Mutating a nanobody against a Pseudovibrio helix-turn-helix protein

Let's begin with a glutamate. It sits on a helix of our target, a helix-turn-helix domain protein from Pseudovibrio, and accepts hydrogen bonds from a serine and a tyrosine of our starting nanobody. Every structure and change in binding here is a computational prediction, not an observation.

Here is the target: MEDNVPTPELEPEQTQPRAILDGWMTRAELAKELGVCVDTLGRWQTMRIGPPCVRTGRRVFYRRASVIEWLKQKEIRENRISNL

And here is the starting nanobody: QVQLQESGGGLVQAGGSLRLSCAASGNISSLASMGWYRQAPGKERELVASIYRSGIKVYADSVKGRFTISRDNAKNTVYLQMNSLKPEDTAVYYCAASKPNTGRDAASPLGPPKYWGQGTQVTVSS

A model of the two together, with the target as the first chain:
């Protein structure tokens, strides 16, 4: 039996960010928020460089909190500096 | 071309607060993200916080819970509210802006920061 209901990320009260209430996004919704094409997210998934996702049937879902962490890691690790 | 102008830096005691502002002008519709970086003497420049056009906010672990990034779209201005300041927060703070990453080898939604402000000094005394 496959349950498509996302499992909420329950945390003990020692940390109280509202991030545990983050929802799930479809690939189309995430593409819109990131400003990329849906095909770009597919390519990143195939190359294993994209944000974490869960496949349920033919759909792909992204947890908002995981996407934010992925963005943070990309911005920190790549440490890109433009030359003027 | 995009110009970024920072303001709001200064000297403050540990535990205090400051608010930095970054006003953007020029072709701002081309930007996917604006944010703040900082550099202390002898250290690498590091991300502090960024805000995406969609409203997604990203924070470095060292400032999460103490700093808040926000944007006023009518003024094309990004703010960094810095609370509970520590001496370790002493640095030059730079506003930076990034365009979407459009290259075929793109591995993230943002290109490297392309536009930088002149920097504003924040000094936190103990």
């Amino acid at each position: 039996m496959e349950d498509n209901v996302p499992t909420p990320e329950l945390e003990p009260e020692q940390t109280q960010p509202r991030a545990i209430l983050d929802g799930w996004m479809t690939r189309a919704e995430l593409a819109k928020e990131l400003g990329v094409c849906v095909d770009t997210l597919g390519r990143w998934q195939t190359m294993r460089i994209g944000p974490p996702c869960v496949r349920t049937g033919r759909r792909v879902f992204y947890r908002r909190a995981s996407v934010i962490e992925w963005l943070k890691q990309k911005e920190i690790r790549e440490n890109r500096i433009s030359n003027l | 071309q995009v110009q970024l102008q920072e303001s709001g830096g200064g000297l403050v005691q540990a535990g205090g607060s400051l608010r930095l502002s970054c006003a953007a002008s020029g072709n701002i519709s081309s930007l996917a993200s604006m944010g703040w970086y900082r550099q202390a003497p002898g250290k690498e420049r590091e991300l502090v916080a960024s805000i995406y056009r969609s409203g997604i906010k990203v924070y470095a672990d060292s400032v999460k819970g103490r700093f808040t990034i926000s944007r006023d779209n009518a003024k094309n201005t990004v703010y960094l509210q810095m609370n509970s300041l520590k001496p370790e927060d002493t640095a030059v703070y730079y506003c930076a802006a990034s365009k979407p990453n459009t290259g075929r080898d793109a591995a993230s939604p943002l290109g490297p920061p392309k536009y930088w402000g002149q920097g504003t000094q924040v000094t936190v005394s103990s």

Numbering runs sequentially along each chain, with no antibody scheme. Our glutamate is the target's Glu75, and its partners are Ser50 and Tyr52 in the binder's CDR2 loop. In CDR3, Pro109 rests on a hydrophobic patch made of the target's Leu34, Trp44, Trp70 and Leu71. Each variant is built on the best design so far, the baseline, and compared with it.

1. We start in the binder's CDR3 with Pro112 to Asp. The proline only grazes the target's Ser82. Predicted affinity is much lower, and we keep the starting design. No reliable bound arrangement emerges, so contacts cannot tell us why.

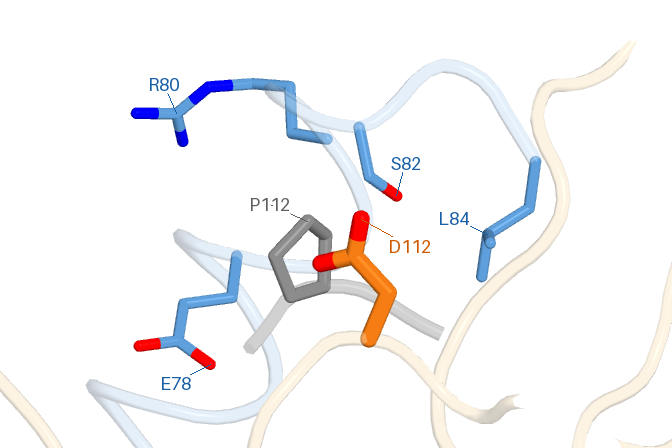
Pro112 to Asp, with the old side chain gray, the new one orange, and target Glu78, Arg80, Ser82 and Leu84 blue. Dashes in these pictures mark polar contacts in a single prediction; the discussion ignores those that don't recur across predictions.

2. Now take Pro112 to Glu together with Pro113 to Ile. The first proline brushes target Ser82, and the second has no lasting contact. This variant comes out ahead in the prediction and becomes the baseline. Glu112 forms a salt bridge with target Lys74 and, despite their like charges, packs against Glu78 and makes a backbone hydrogen bond to it. The binder shifts, and its framework residues Tyr37 and Arg45 gain hydrogen bonds to target Glu75 and Asn79, respectively. Perhaps glutamate's extra carbon gives it a reach that aspartate lacks. Ile113 finds no steady partner, but losing that proline may free the loop, so we cannot divide the credit.

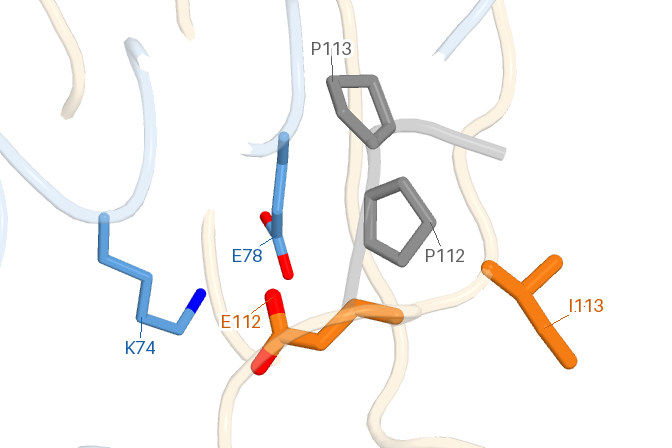
Pro112 to Glu and Pro113 to Ile beside target Lys74 and Glu78, with the old binder laid onto the new pose.

3. Next come Ser54 to Leu in CDR2 and Lys99 to Asp in CDR3. The serine hydrogen-bonds to target Glu33 through backbone and side chain, while the lysine has no steady partner. The modelled interaction gets stronger, and both mutations carry forward. Leu54 keeps the backbone bond and lies against target Lys32 and Glu33, and the binder's Arg53 and Gly55 gain backbone bonds to Glu33. Charged residues have hydrocarbon stems, and covering these with leucine plausibly helps. Asp99 makes no steady contact, though it could contribute indirectly.

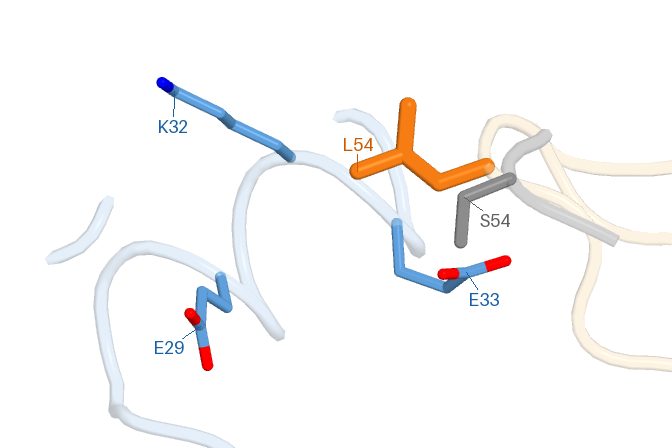
Ser54 to Leu with target Glu29, Lys32 and Glu33.

4. Consider Ala32 to Tyr in CDR1 with Ala106 to Val in CDR3. Ala32 lightly touches target Glu33 and Leu34, as Ala106 does Met47 and Ile49. The pair comes out far behind in the prediction, with no dependable placement on the target. One or both sites may lack room for a larger side chain.

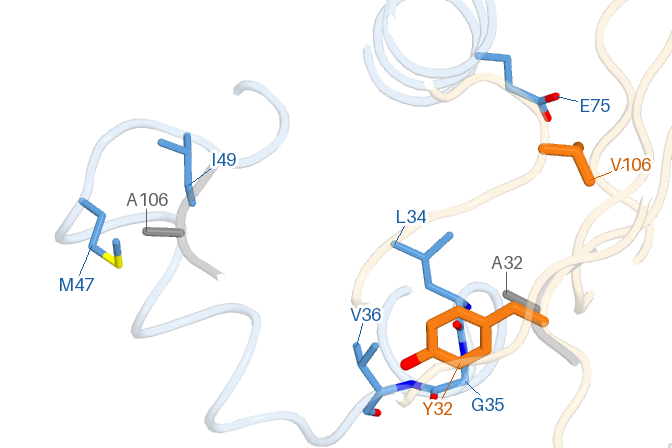
Ala32 to Tyr and Ala106 to Val, laid onto the earlier pose, near target Leu34, Val36, Met47 and Ile49.

5. What about Ser98 to Ala? This CDR3 serine has no regular contact with the target. Predicted affinity is about the same, and the baseline stays. Alanine finds no partner either, which suggests the hydroxyl matters little.

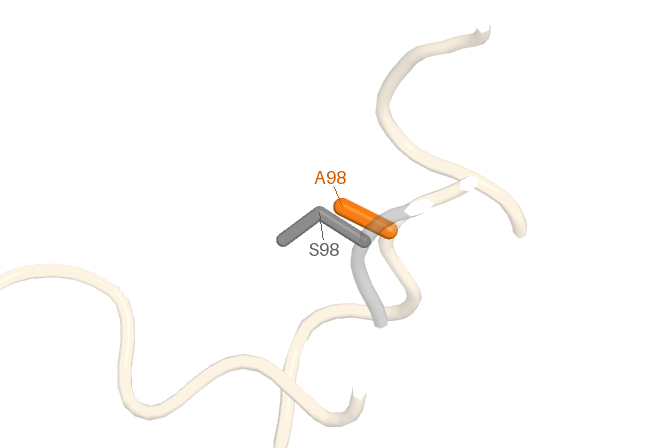
Ser98 to Ala, with no target residue close enough to draw.

6. Here we combine Tyr52 to Val with Ser108 to Lys. The tyrosine lies against target Glu33, Leu34 and Leu71 while bonding to Glu75, and the CDR3 serine hydrogen-bonds to target Glu78. The modelled interaction gets much weaker, and the binder's position becomes uncertain. Valine has neither the ring nor the hydroxyl, a likely cost, but the lysine may share the blame.

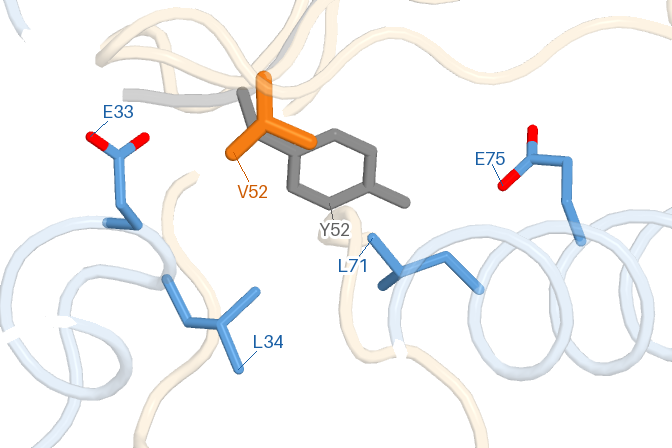
Tyr52 to Val among target Glu33, Leu34, Leu71 and Glu75.

7. This variant carries Ser33 to Ala in CDR1 and Gly55 to His in CDR2. The binder's Ser33 just reaches target Glu75, and the glycine's backbone bonds to target Glu33. In the prediction, it comes out far behind. His55 keeps that bond and Ala33 has no steady contact, while binder Arg45 and Arg53 lose hydrogen bonds to target Asn79 and Lys32. The CDR2 turn may need glycine's flexibility, though neither mutation is tested alone.

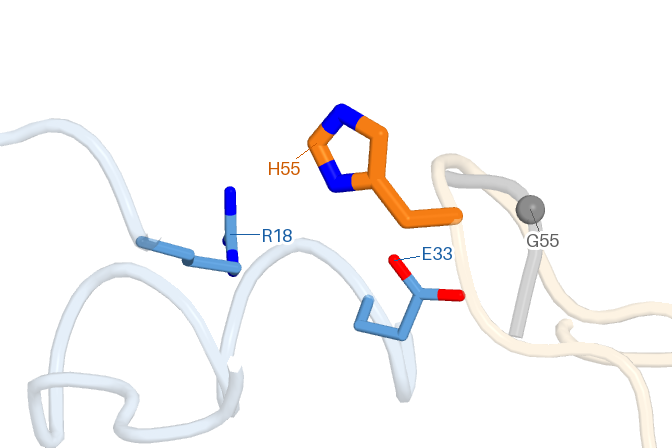
Gly55 to His near target Arg18 and Glu33.

8. Back in CDR3, we have Gly103 to Phe, at a position with no steady target contact. The modelled interaction is essentially unchanged, so glycine stays. The ring finds nothing to settle on, and presumably bulk without a partner adds little.

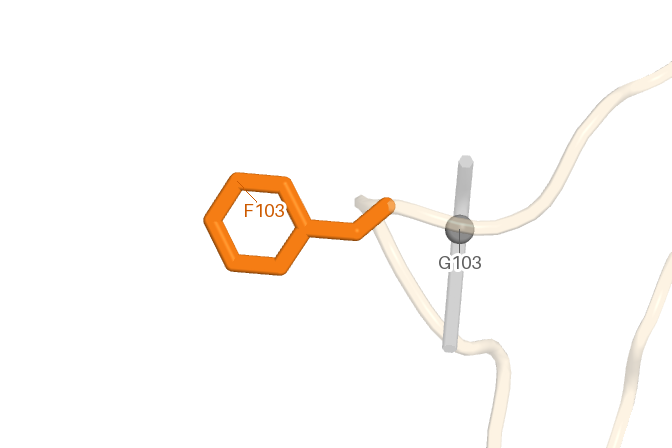
Gly103 to Phe, with the old binder laid onto the new pose and no target residue near enough to show.

9. Now Arg53 to Lys in CDR2 comes with Gly111 to Asp in CDR3. The arginine hydrogen-bonds to the backbone of target Lys32, pairs backbones with Glu33 and rests on Glu33 and Gly35. The glycine skims target Lys74 and Glu78. Predicted affinity is far lower. Lys53 keeps the other contacts but misses the bond to Lys32, and binder Arg45 loses a bond to target Asn79. Asp111 also brings negative charge near target Glu78, so lost bonds and repulsion are both possible causes.

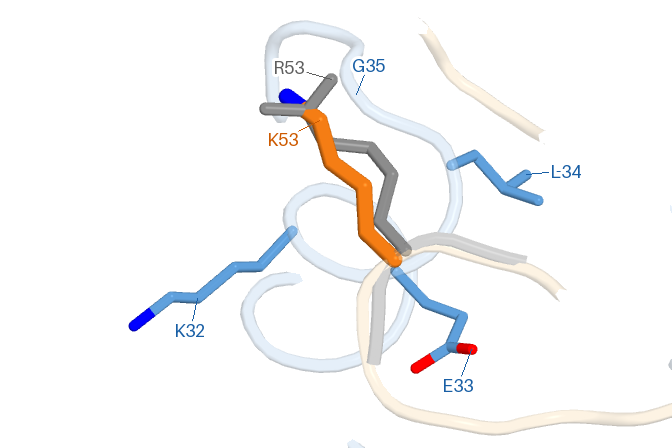
Arg53 to Lys alongside target Lys32, Glu33, Leu34 and Gly35.

10. Ala106 to Val returns, this time with Ser108 to Arg. Recall that the alanine brushes target Met47 and Ile49, and the serine bonds to Glu78. The result is a much weaker modelled interaction, without a trustworthy pose. You might expect a positive charge to suit Glu78, yet both variants with a long, basic residue at 108 fare badly. Crowding could explain that, but each carries another mutation.

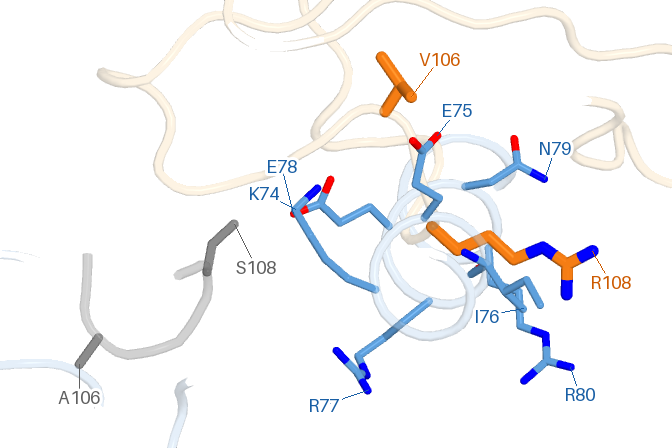
Ser108 to Arg and Ala106 to Val, laid onto the earlier pose, with the target stretch from Lys74 to Arg80.

11. Take Ser33 to Gly with Ser50 to Tyr. Both binder serines face target Glu75, the first with a faint touch and the second with a hydrogen bond. The prediction puts this variant far behind. Gly33 has no steady contact, Tyr50 leans on Glu75 without bonding to it, and binder Arg45 loses its bonds to target Asn79. Tyrosine probably holds its hydroxyl too far out to replace serine's, although the glycine may also matter.

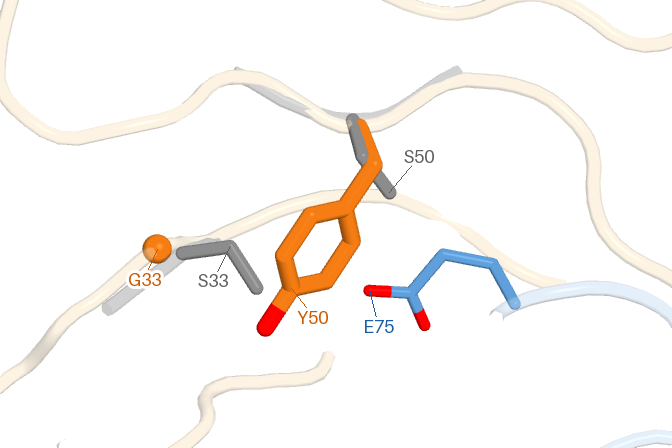
Ser50 to Tyr and Ser33 to Gly around target Glu75.

12. We come to Leu54 to Asn, on its own. The leucine covers target Lys32 and Glu33 and bonds to Glu33 through its backbone. Predicted affinity is much lower, and no convincing complex forms in the model. Asparagine is similar in size but polar, which supports the idea that nonpolar packing counts here.

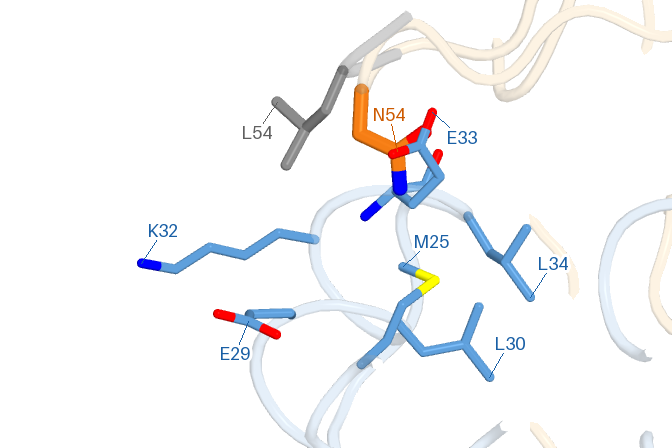
Leu54 to Asn, laid onto the earlier pose, near target Glu29, Lys32 and Glu33.

13. In CDR3, we have Leu110 to Tyr. The leucine sits against target Trp44, Trp70 and Lys74. Predicted affinity is higher, and this becomes our baseline. Tyrosine keeps those partners, extends to target Ile49 and Glu78, and hydrogen-bonds to Arg77 and the backbone of Ile49. Elsewhere, binder Ile56 and Pro100 gain packing on target Arg64 and Val36, while binder Pro109 gives up Ile49 and Trp70. The likely lesson is that a ring tipped with a hydroxyl suits an aromatic patch with a polar rim.

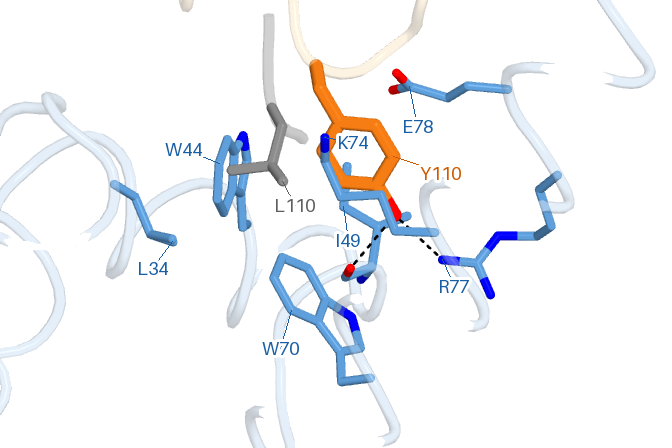
Leu110 to Tyr among target Trp44, Ile49, Trp70, Lys74, Arg77 and Glu78.

14. In CDR2, Tyr52 to His joins Tyr59 to Glu. Tyr52 still spans target Glu33, Leu34, Leu71 and Glu75, whereas Tyr59 hardly meets Lys72. The modelled interaction gets far weaker, leaving no reliable structure to inspect. Histidine may be too short to pack and bond as tyrosine does, but we cannot separate its effect from the glutamate's.

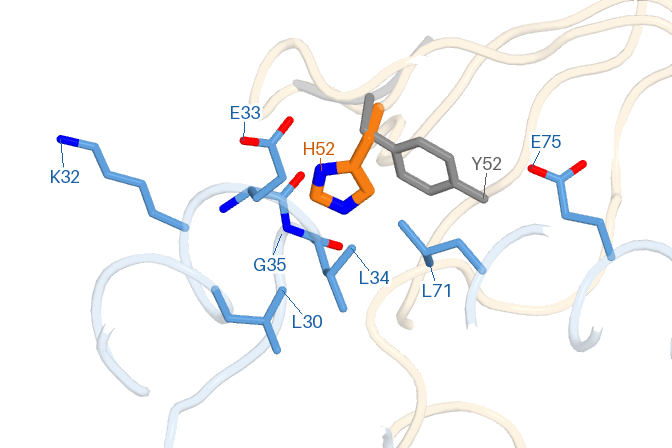
Tyr52 to His, laid onto the earlier pose, with target Glu33, Leu34, Leu71 and Glu75.

15. Next are Leu54 to Gly and Tyr110 to Lys. The leucine rests on target Lys32 and Glu33, and the tyrosine covers the tryptophan patch and bonds to its rim. This pair comes out far behind in the prediction. The binder shifts, with Gly54 making only a backbone bond to Glu33 and Lys110 forming salt bridges with target Glu75 and Glu78. Those charge pairs apparently cannot repay the packing lost at the two positions.

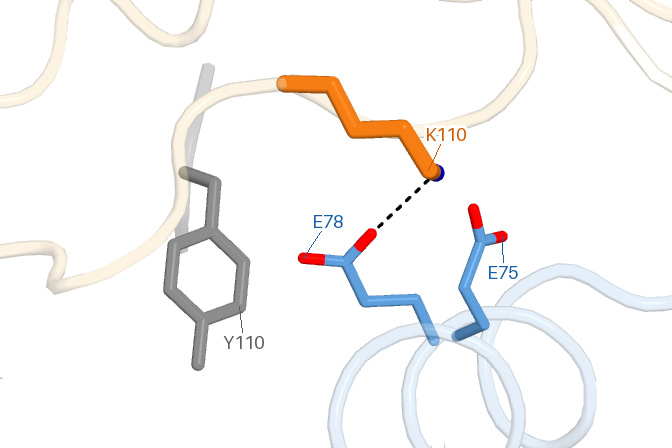
Tyr110 to Lys near target Glu75 and Glu78, with the old binder laid onto the new pose.

16. Consider Tyr52 to Arg with Ile56 to Leu, both in CDR2. The tyrosine contacts target Glu33, Leu34, Leu71 and Glu75. The isoleucine nestles against target Met25, Glu33 and Arg64, with a backbone bond to Glu33. Predicted affinity is far lower, and the binder cannot be placed with confidence. Every variant that replaces Tyr52 suffers, which points to that residue, although each includes a second mutation.

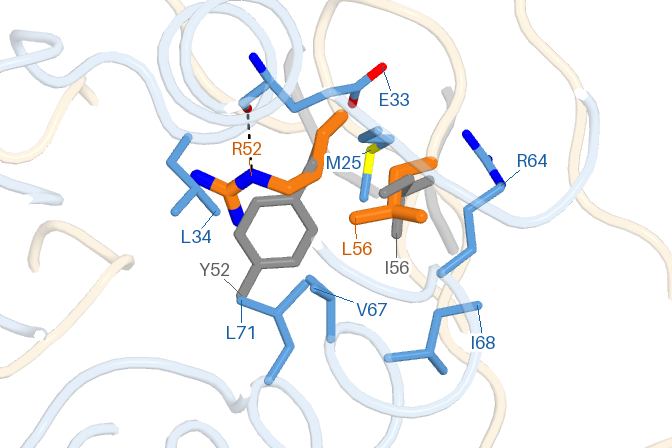
Ile56 to Leu and Tyr52 to Arg near target Met25, Glu33, Leu34, Arg64 and Leu71.

Our best design, then, is variant 13, which comes out far ahead of the start in the prediction and has a confidently modelled interface. It carries Ser54 to Leu, Lys99 to Asp, Leu110 to Tyr, Pro112 to Glu and Pro113 to Ile.

Here is its sequence: QVQLQESGGGLVQAGGSLRLSCAASGNISSLASMGWYRQAPGKERELVASIYRLGIKVYADSVKGRFTISRDNAKNTVYLQMNSLKPEDTAVYYCAASDPNTGRDAASPYGEIKYWGQGTQVTVSS

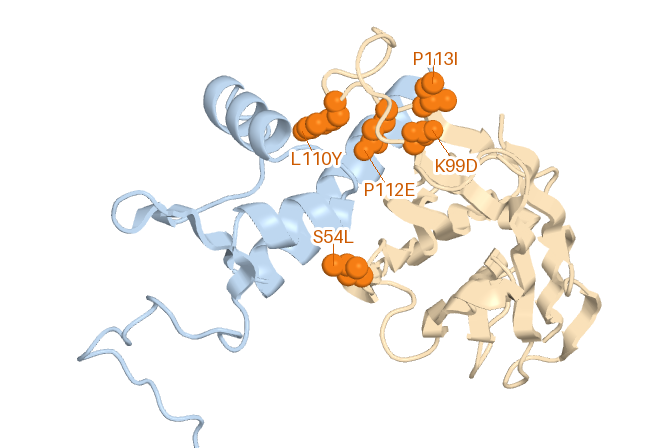
The whole final complex, with the target pale blue, the binder pale orange and the side chains that differ from the start as orange spheres.

So what does this target want? In the binder's CDR3, the predictions favor tyrosine at 110, packing on target Trp44 and Trp70 and hydrogen-bonding nearby. They also favor glutamate at 112, reaching target Lys74, in combination with isoleucine at 113. In CDR2, they favor a nonpolar leucine at 54 over target Lys32 and Glu33, within a loop that keeps Arg53, Gly55 and Ile56 and offers its backbone to Glu33. And the glutamate we began with, Glu75, appears best served by the hydroxyls of binder Tyr37, Ser50 and Tyr52.

The predictions argue most directly against asparagine at binder position 54 and aspartate at 112. With less certainty, since the mutations come in pairs, they discourage replacing Tyr52, enlarging the small residues at 32, 50, 55, 106, 108 and 111, or trading the aromatic packing at 110 for salt bridges.